# An antibody on a bacterial toxin: reading the interface side chain by side chain

## The surface under the antibody

The surface covered by the binder was a patchwork: one helix carried acidic residues, arginines sat close by, and greasy side chains filled the gaps between them. The edge of a strand and the tail of the chain completed the patch. It belonged to a toxin of the RelE/ParE family from Actinomycetes, the poisonous half of a bacterial toxin–antitoxin pair.

Target, the RelE/ParE family toxin: MRVQLTRAAVADLEDAVHHYDQQAAGLGTEFLGAVDRVVERMLMFPDGAPPVDGFPGVRRARVRRFPYGVFYRPGPDALIILRVLHARRDVVGQVLGG

The binder was an antibody Fv, a heavy-chain and a light-chain variable domain, with each chain numbered sequentially from its first residue.

Starting antibody, the first reference: VH: QVQLQHSGGGLEQPGGSLRISCAASGFNFRVAIMSWVRQAPGKGLQWVSTIYGVGGPPHYADSVRGRFTVSRDTSKNMVYLQMNSLRVEDTALYYCVKYGRDFDFWGQGTLVTVSS VL: DIQMTQSPATLSVSPGETVTLSCRASQSVIGYLAWYRHKAGQAPMILVSGASTRASGAPARFSGSGYGTEFTLTITSLQSEDFAVYYCLQDLIIPYTFGQGTKVEVK

Predicted structure:
């Protein structure tokens, strides 16, 4: 199974890394490491995270230690990471499209 | 400001090898999605390869899988495309691309010519 | 693989006209669709990302719309630099795929 990130998901990561690096040197790198670990778990258990209401086929996995969720669509050949968003955003209708 | 500087390129024979490079600056290279896109003479744009800073292995178009290898050196902010077992149809202008949310950055491209 | 089909293949128009270019995906790409203008001898320039978001630096005369499988790029009041080839790209599912291009040329 392949892992892909969308343009929007990569931009989300860039924003988050910038945010955490402003707080402390090296914190953005820790955040990326946490995302990597979530992605590894998603590959082992593609259907393990809760579904997202209103978006069939989309699930949300939590990033450990950080208040972020990874929104993804598991498929037969690929696991597509759609967004990586802060937990406090009201995100589903505006972020995954309409 | 984002800059993508191409190097490498040139003429090679079928079956030969060539490495092209892209030096990147002005963005967080660790997390960036970087791609190679090519255009053969008289043809449209074709995605070749993508490499991520996070989230798994690089990806390749079927036409180059097993022959091309994309890699990155985060300490030097470099992206490389190693092209082995070159074919005439690999002749193209190769672009290094950094995708963004609201703006892409494209290098000016490097020409690879494969002919006998 | 997702096939991206652009229409028309060629469009002959005069400066100042308004045109609409189409891009159709063989399966849903949600809103993961970008539009590029490609003038010979230059790198492609992104005009629209996310189906409808005008790219930073793209002229205001460009607008995109669509969702799922059907997408359009509208160019109001064509300028001389707009006579070029236009590509759509789906960037949801690898392999990422471009449409075959629409050539906009001077009538």
């Amino acid at each position: 199974m392949r892992v892909q990130l969308t343009r929007a998901a990569v931009a989300d990561l860039e924003d988050a890394v910038h945010h955490y690096d402003q707080q402390a040197a090296g914190l953005g790198t820790e955040f990326l490491g946490a995302v990597d670990r979530v992605v590894e778990r998603m590959l082992m258990f593609p259907d393990g995270a809760p579904p997202v209401d209103g978006f069939p086929g989309v699930r949300r996995a939590r990033v450990r230690r950080f208040p972020y969720g990874v929104f993804y669509r598991p498929g037969p050949d690929a696991l597509i990471i759609l967004r990586v968003l802060h937990a406090r955003r009201d995100v589903v209708g505006q972020v995954l499209g309409g | 400001q984002v800059q993508l500087q191409h190097s490498g390129g040139g003429l090679e024979q079928p079956g030969g090898s060539l490495r092209i490079s892209c030096a990147a600056s002005g963005f967080n290279f660790r997390v960036a999605i970087m791609s190679w896109v090519r255009q053969a003479p008289g043809k449209g744009l074709q995605w070749v390869s993508t490499i991520y800073g996070v989230g798994g292995p690089p990806h390749y178009a079927d036409s180059v899988r097993g022959r091309f290898t994309v890699s990155r050196d985060t300490s030097k902010n470099m992206v490389y495309l190693q092209m082995n077992s070159l074919r005439v149809e690999d002749t193209a202008l190769y672009y290094c691309v950094k995708y963004g949310r609201d703006f892409d950055f494209w290098g000016q491209g490097t020409l690879v010519t494969v002919s006998s | 693989d997702i096939q991206m089909t652009q229409s028309p293949a060629t469009l002959s128009v005069s400066p100042g006209e308004t045109v609409t270019l189409s891009c159709r995906a063989s399966q849903s790409v949600i809103g993961y669709l970008a539009w590029y203008r490609h003038k010979a001898g230059q790198a492609p320039m992104i005009l629209v990302s996310g189906a409808s978001t005008r790219a930073s630096g793209a002229p205001a005369r460009f607008s995109g719309s669509g969702y799922g499988t059907e997408f359009t790029l509208t160019i109001t009041s064509l300028q001389s630099e707009d006579f070029a080839v236009y590509y759509c790209l789906q960037d949801l599912i690898i392999p990422y795929t471009f449409g075959q291009g629409t050539k906009v040329e001077v009538k």

Every structure here was modelled, and every effect on binding was calculated, not measured.

In the starting model, three binder residues converged on target Arg7 with charge or hydrogen bonds: heavy-chain Asp104, light-chain Asp91 and light-chain Tyr36. Heavy-chain Arg101 reached the other way, to target Asp12 and Asp15. Heavy-chain Ile33 lay against target Val10, and light-chain Ile94 ran along target Gln4. Each mutant below was compared with the reference, the best design up to that point.

## The charged centre: Arg7 and the acidic helix

The first mutant carried heavy-chain Asp104Glu + light-chain Asp91Tyr. Both old residues formed salt bridges with target Arg7. The mutant ranked far lower in predicted binding, and the reference stayed. The model could not place this binder with confidence, so there were no new contacts to read. Losing the negative charge at light-chain 91 probably hurt, though the pair was not separated.

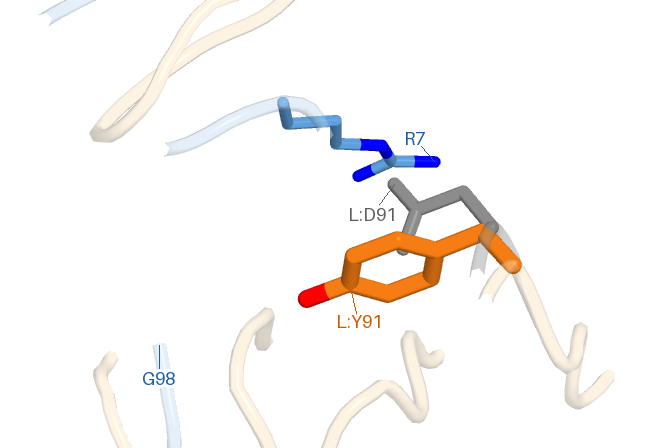
Close-up of light-chain Asp91Tyr, with the old side chain in gray, the new one in orange, and target Arg7 and Gly98 in blue. Only one of the repeated predictions is pictured each time, with dashes for its possible hydrogen bonds; the description keeps to bonds found in a majority of the models.

Next came a single change, heavy-chain Arg101Tyr. The arginine bridged target Asp12 and Asp15, lay against Ala11 and hydrogen-bonded to its backbone, while sitting near the like charge of Arg83. A large predicted loss followed, and the reference was kept. Again no trustworthy placement emerged. Tyrosine has no positive charge to offer two aspartates, which likely explains much of the drop.

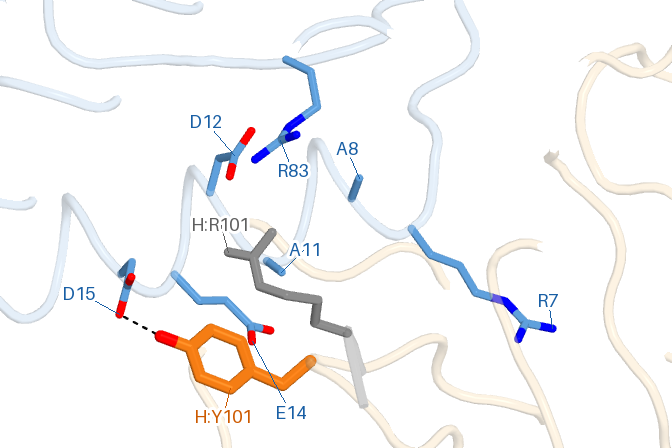
Close-up of heavy-chain Arg101Tyr, with target residues Arg7, Ala8, Ala11, Asp12, Glu14, Asp15 and Arg83.

The third mutant combined heavy-chain Tyr99Glu + heavy-chain Arg101His + light-chain Asp91Trp. Tyr99 had rested on target Arg7, Arg101 held the acidic helix, and Asp91 was paired with Arg7. Predicted binding was severely reduced, so the reference did not move. The binder's position was too uncertain to interpret. Tryptophan removed a charge facing Arg7, a plausible contributor, but three changes at once leave the blame shared.

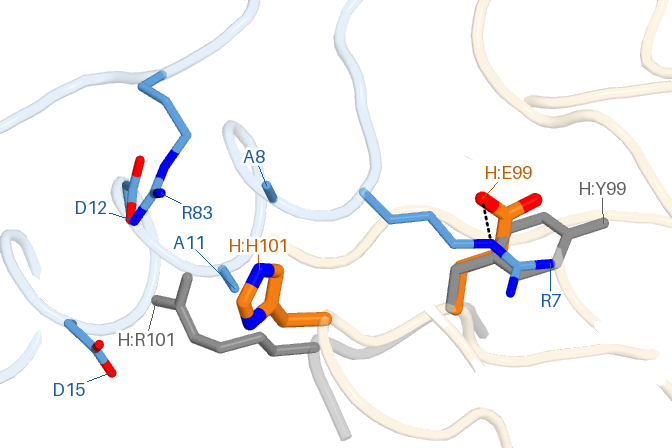
Close-up of heavy-chain Arg101His and Tyr99Glu, with target residues Arg7, Ala8, Ala11, Asp12, Asp15 and Arg83.

Then heavy-chain Ile33Val + heavy-chain Gly100Asp + light-chain Tyr32Ile were tried together. Ile33 covered target Val10, and Gly100 made a backbone hydrogen bond to Arg7. Tyr32 lay against Thr6 and Leu82, with a hydrogen bond to the backbone of Leu82. This mutant scored far below the reference, which carried on unchanged. No dependable set of contacts came out of the model. Isoleucine cannot replace tyrosine's side-chain hydrogen bond, one possible cause among three changes.

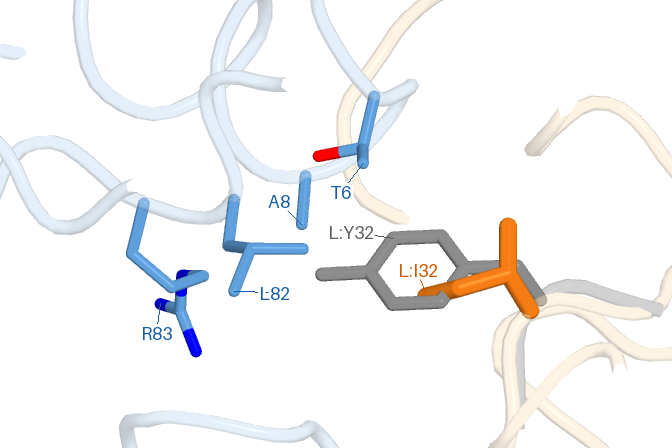
Close-up of light-chain Tyr32Ile, with target residues Thr6, Ala8, Leu82 and Arg83.

Heavy-chain Arg101Tyr returned, now as Arg101Tyr + Asp104Gln. The old pair spanned both charges of the site, Arg101 on target Asp12 and Asp15, Asp104 on Arg7. The double mutant was predicted to destabilize the complex strongly, and the reference held. The new side chains could not be located reliably. Both replacements were uncharged, which suits neither partner; since Arg101Tyr alone had already cost as heavily, the share of Asp104Gln stayed unknown.

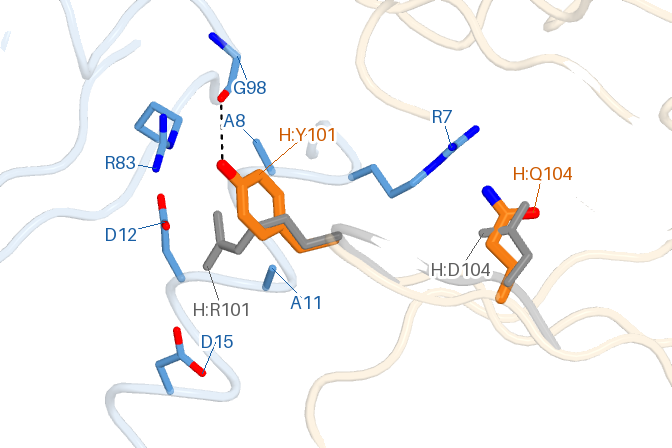
Close-up of heavy-chain Arg101Tyr and Asp104Gln, with target residues Arg7, Ala8, Ala11, Asp12, Asp15, Arg83 and Gly98.

## The second heavy-chain loop and the tip of the third

The next mutant was heavy-chain Gly55Arg + Gly100Ser. Gly55 only grazed target Val3, Leu5 and Asp36, while Gly100 gave its backbone hydrogen bond to Arg7. This one ranked higher in predicted binding and became the new reference. Ser100 kept that backbone bond, Arg55 found no lasting partner on the target, and neighbouring heavy-chain Val54 now lay against Leu5. These contacts hardly explain the gain, and the two changes were not tested apart.

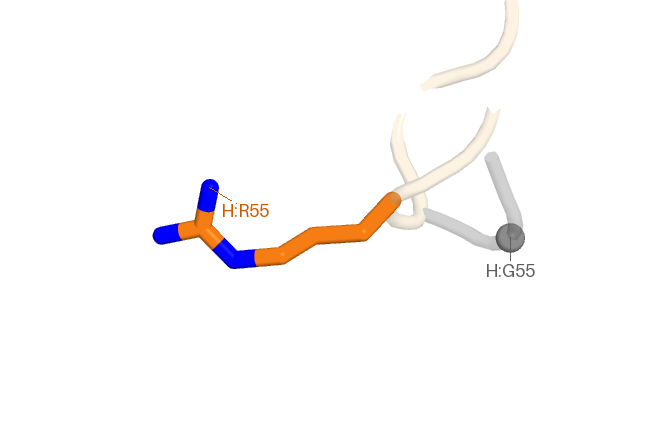
Close-up of heavy-chain Gly55Arg, with the old binder laid onto the new pose and no target residue close enough to be drawn.

## The third light-chain loop along the strand

Light-chain Ile93Tyr + Ile94Thr came next. Ile93 covered target Ile80; Ile94 lay on Gln4 and made a backbone hydrogen bond to it. The result was a predicted loss, and the reference stayed in place. Tyr93 still covered Ile80, and Thr94 even added a side-chain hydrogen bond to Arg2 and Gln4. Elsewhere, however, heavy-chain Tyr52, heavy-chain Arg101 and light-chain Tyr32 each lost a hydrogen bond to the target's backbone, which may account for the drop.

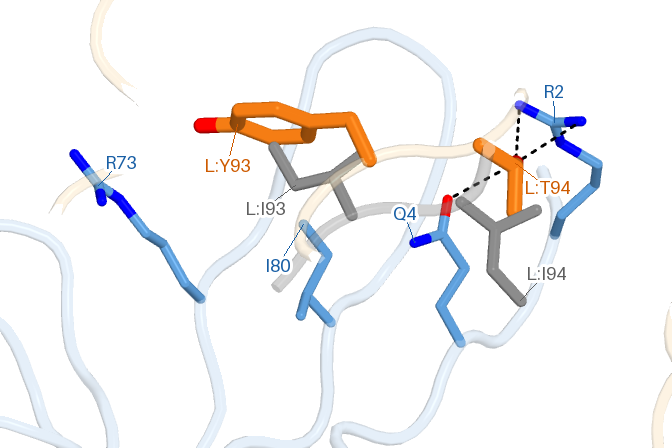
Close-up of light-chain Ile94Thr and Ile93Tyr, with target residues Arg2, Gln4, Arg73 and Ile80.

## Back to the acidic helix, and the first heavy-chain loop

The following mutant joined heavy-chain Ile33Pro + heavy-chain Arg101Glu + light-chain Ile94Met. The old residues lay on target Val10, bridged Asp12 and Asp15, and ran along Gln4, respectively. Predicted binding fell sharply, leaving the reference as it was. With no well-defined placement, the replacements' contacts remained unknown. Glutamate would set negative against negative at the acidic helix, a likely problem, although the other two changes may also have contributed.

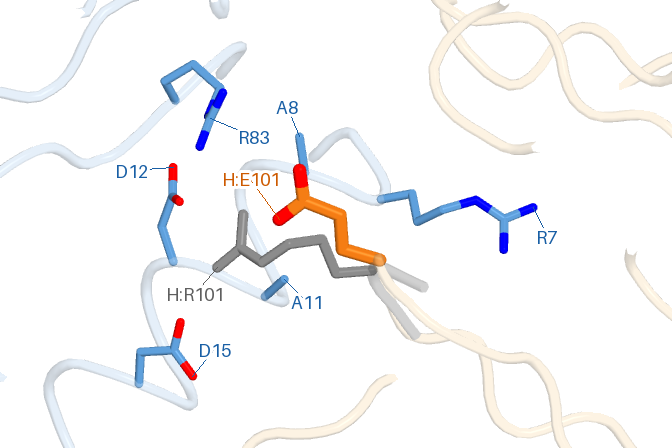
Close-up of heavy-chain Arg101Glu, with target residues Arg7, Ala8, Ala11, Asp12, Asp15 and Arg83.

Heavy-chain Asn28Tyr was made alone. The asparagine, at the rim of the first heavy-chain loop, just brushed target Val17. The mutant scored below the reference, which was retained. Tyr28 merely brushed Asp21 instead. Such slight contacts, before and after, do not explain the predicted loss.

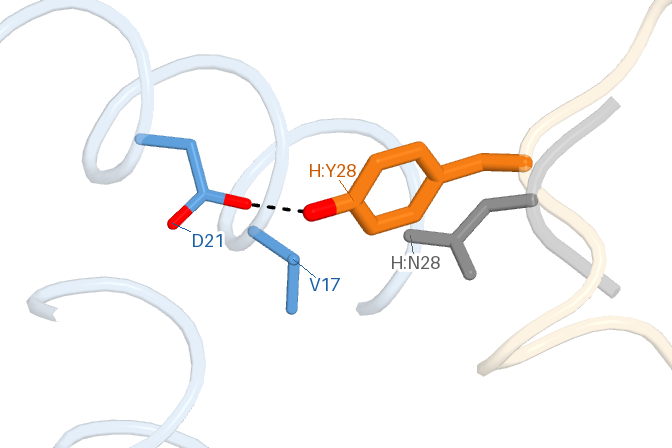
Close-up of heavy-chain Asn28Tyr, with target residues Val17 and Asp21.

Light-chain Asp91Lys, another single change, put a positive charge where Asp91 had bridged target Arg7. Here the predicted loss was large, and the reference was not replaced. The model gave no firm placement for the lysine. Two positive charges facing each other would be expected to repel, a simple reading that also fits the earlier losses with uncharged residues at this position.

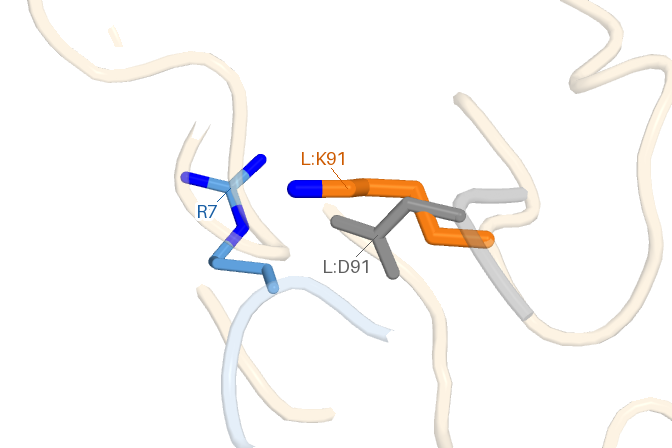
Close-up of light-chain Asp91Lys laid onto the earlier design's pose, with target Arg7.

Heavy-chain Ile33Met was also tested by itself. Ile33 rested on target Val10. Predicted binding was improved, and this mutant took over as the reference. Met33 stayed on Val10, while light-chain Tyr32 gained a hydrogen bond to the backbone of Val95 and light-chain Tyr67 settled against Leu96. Methionine preserved the greasy contact with a longer side chain, which may have helped.

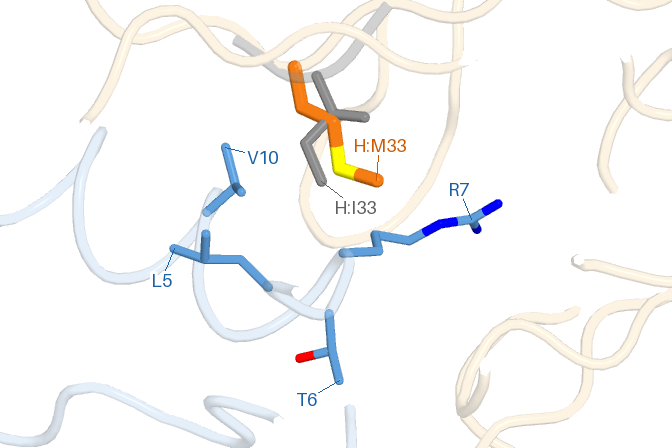
Close-up of heavy-chain Ile33Met, with target residues Leu5, Thr6, Arg7 and Val10.

## The strand edge and the tail of the target

Heavy-chain Pro58Thr altered a residue whose backbone hydrogen-bonded to target Arg2. Predicted binding was essentially unchanged, and the reference stayed. Thr58 kept no steady contact with the target, so that backbone bond seemed to contribute little.

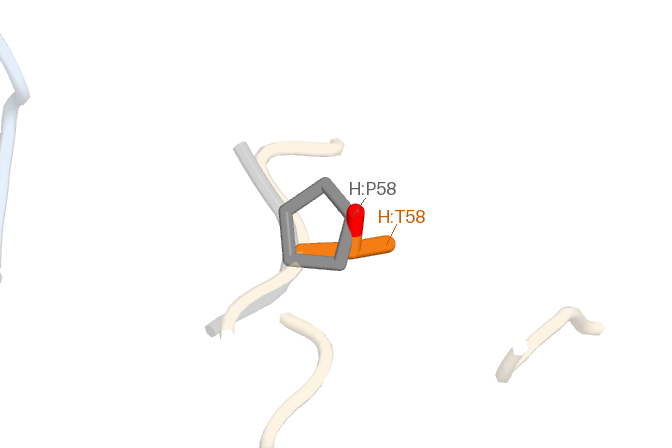
Close-up of heavy-chain Pro58Thr, with no target residue close enough to be drawn.

Heavy-chain Tyr99Gly + light-chain Ile94Pro were then combined. Tyr99 lay on target Arg7; Ile94 covered Gln4 and held it with a backbone hydrogen bond. The pair ranked lower in predicted binding than the reference, which remained. Gly99 only skimmed Glu14, and Pro94 still covered Gln4 but without the backbone bond. Removing the aromatic ring from Arg7 probably mattered, though the effect of Pro94 could not be separated.

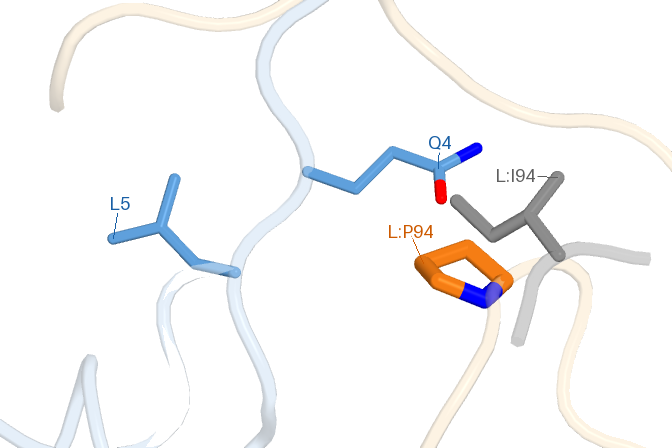
Close-up of light-chain Ile94Pro, with target residues Gln4 and Leu5.

Another mutant joined heavy-chain Tyr99Phe + light-chain Ile30Leu + light-chain Tyr96Leu. Tyr99 lay on target Arg7, Ile30 on Leu96, and Tyr96 hydrogen-bonded to the backbone of Leu5. The trio was predicted to stabilize the complex and became the reference. Phe99 stayed on Arg7, Leu30 moved to Gly97, and light-chain Tyr32 now covered Leu96, while Leu96 of the light chain lost its hold on the target. Phenylalanine kept the aromatic face, a likely asset, but no one change can claim the gain.

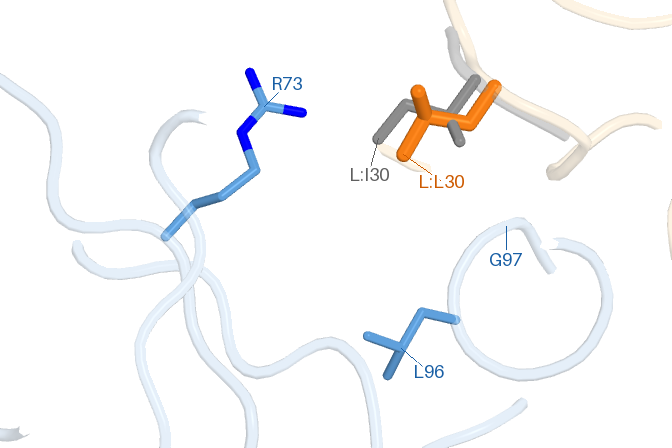
Close-up of light-chain Ile30Leu, with target residues Arg73, Leu96 and Gly97.

Light-chain Asp91Glu + Ile94Pro followed. Asp91 bridged and lay against target Arg7, and Ile94 again held Gln4. This mutant scored below the reference in predicted binding, so the reference stood. Glu91 kept its bridge and added a backbone hydrogen bond to Gln4; Pro94 lost the one made by Ile94. Light-chain Ile93 also came away from Ile80, a lost greasy contact that may have contributed.

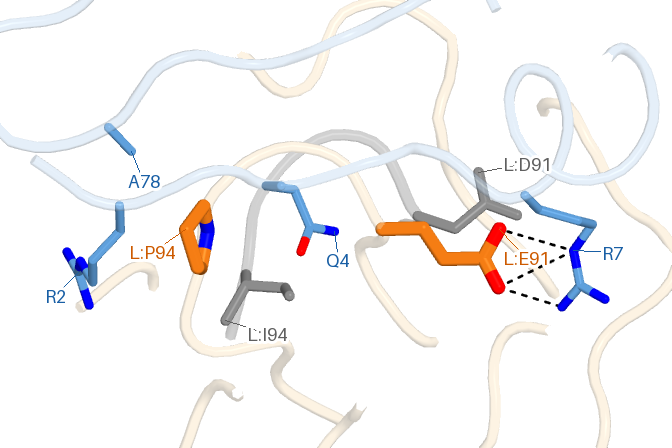
Close-up of light-chain Asp91Glu and Ile94Pro, with target residues Arg2, Gln4, Arg7 and Ala78.

## The best design, and what this target wants

The best design overall was therefore the Tyr99Phe + Ile30Leu + Tyr96Leu mutant, which also carried heavy-chain Gly55Arg, Gly100Ser and Ile33Met. It ranked far above the starting antibody in predicted binding.

Final antibody: VH: QVQLQHSGGGLEQPGGSLRISCAASGFNFRVAMMSWVRQAPGKGLQWVSTIYGVRGPPHYADSVRGRFTVSRDTSKNMVYLQMNSLRVEDTALYYCVKFSRDFDFWGQGTLVTVSS VL: DIQMTQSPATLSVSPGETVTLSCRASQSVLGYLAWYRHKAGQAPMILVSGASTRASGAPARFSGSGYGTEFTLTITSLQSEDFAVYYCLQDLIIPLTFGQGTKVEVK

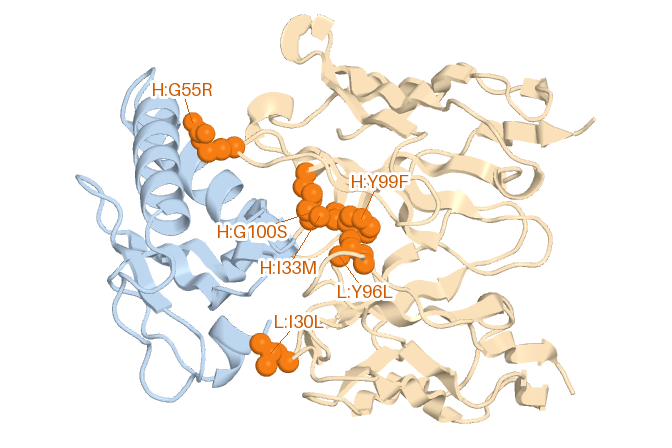
The whole final complex, with the target in pale blue, the binder in pale orange, and side chains that differ from the start as orange spheres.

The predictions favored opposite charges at the centre. Heavy-chain 101 wanted arginine for target Asp12 and Asp15: tyrosine alone was very costly, and histidine and glutamate appeared only in groups that fell just as far. Light-chain 91 wanted a negative charge for target Arg7. Lysine alone failed badly in the predictions, as did groups with tyrosine or tryptophan; glutamate kept the bridge, but its own effect was hidden by Ile94Pro. Heavy-chain Asp104 also bridged Arg7 and is best kept, though its replacements were never tested alone.

Around that core, heavy-chain 99 appeared to suit an aromatic residue over Arg7, and heavy-chain 33 a greasy one on Val10, with methionine the clearest single gain. Light-chain Ile94 looked worth keeping beside Gln4, since threonine, methionine and proline all came in weaker predicted mutants, always in company. Heavy-chain 58 tolerated change, whereas tyrosine at heavy-chain 28 was unfavorable for reasons the contacts did not show. Heavy-chain Arg55 and Ser100 arrived together in a gain; in the final model Arg55 bridged target Glu40, a reasonable pairing whose separate worth remains untested.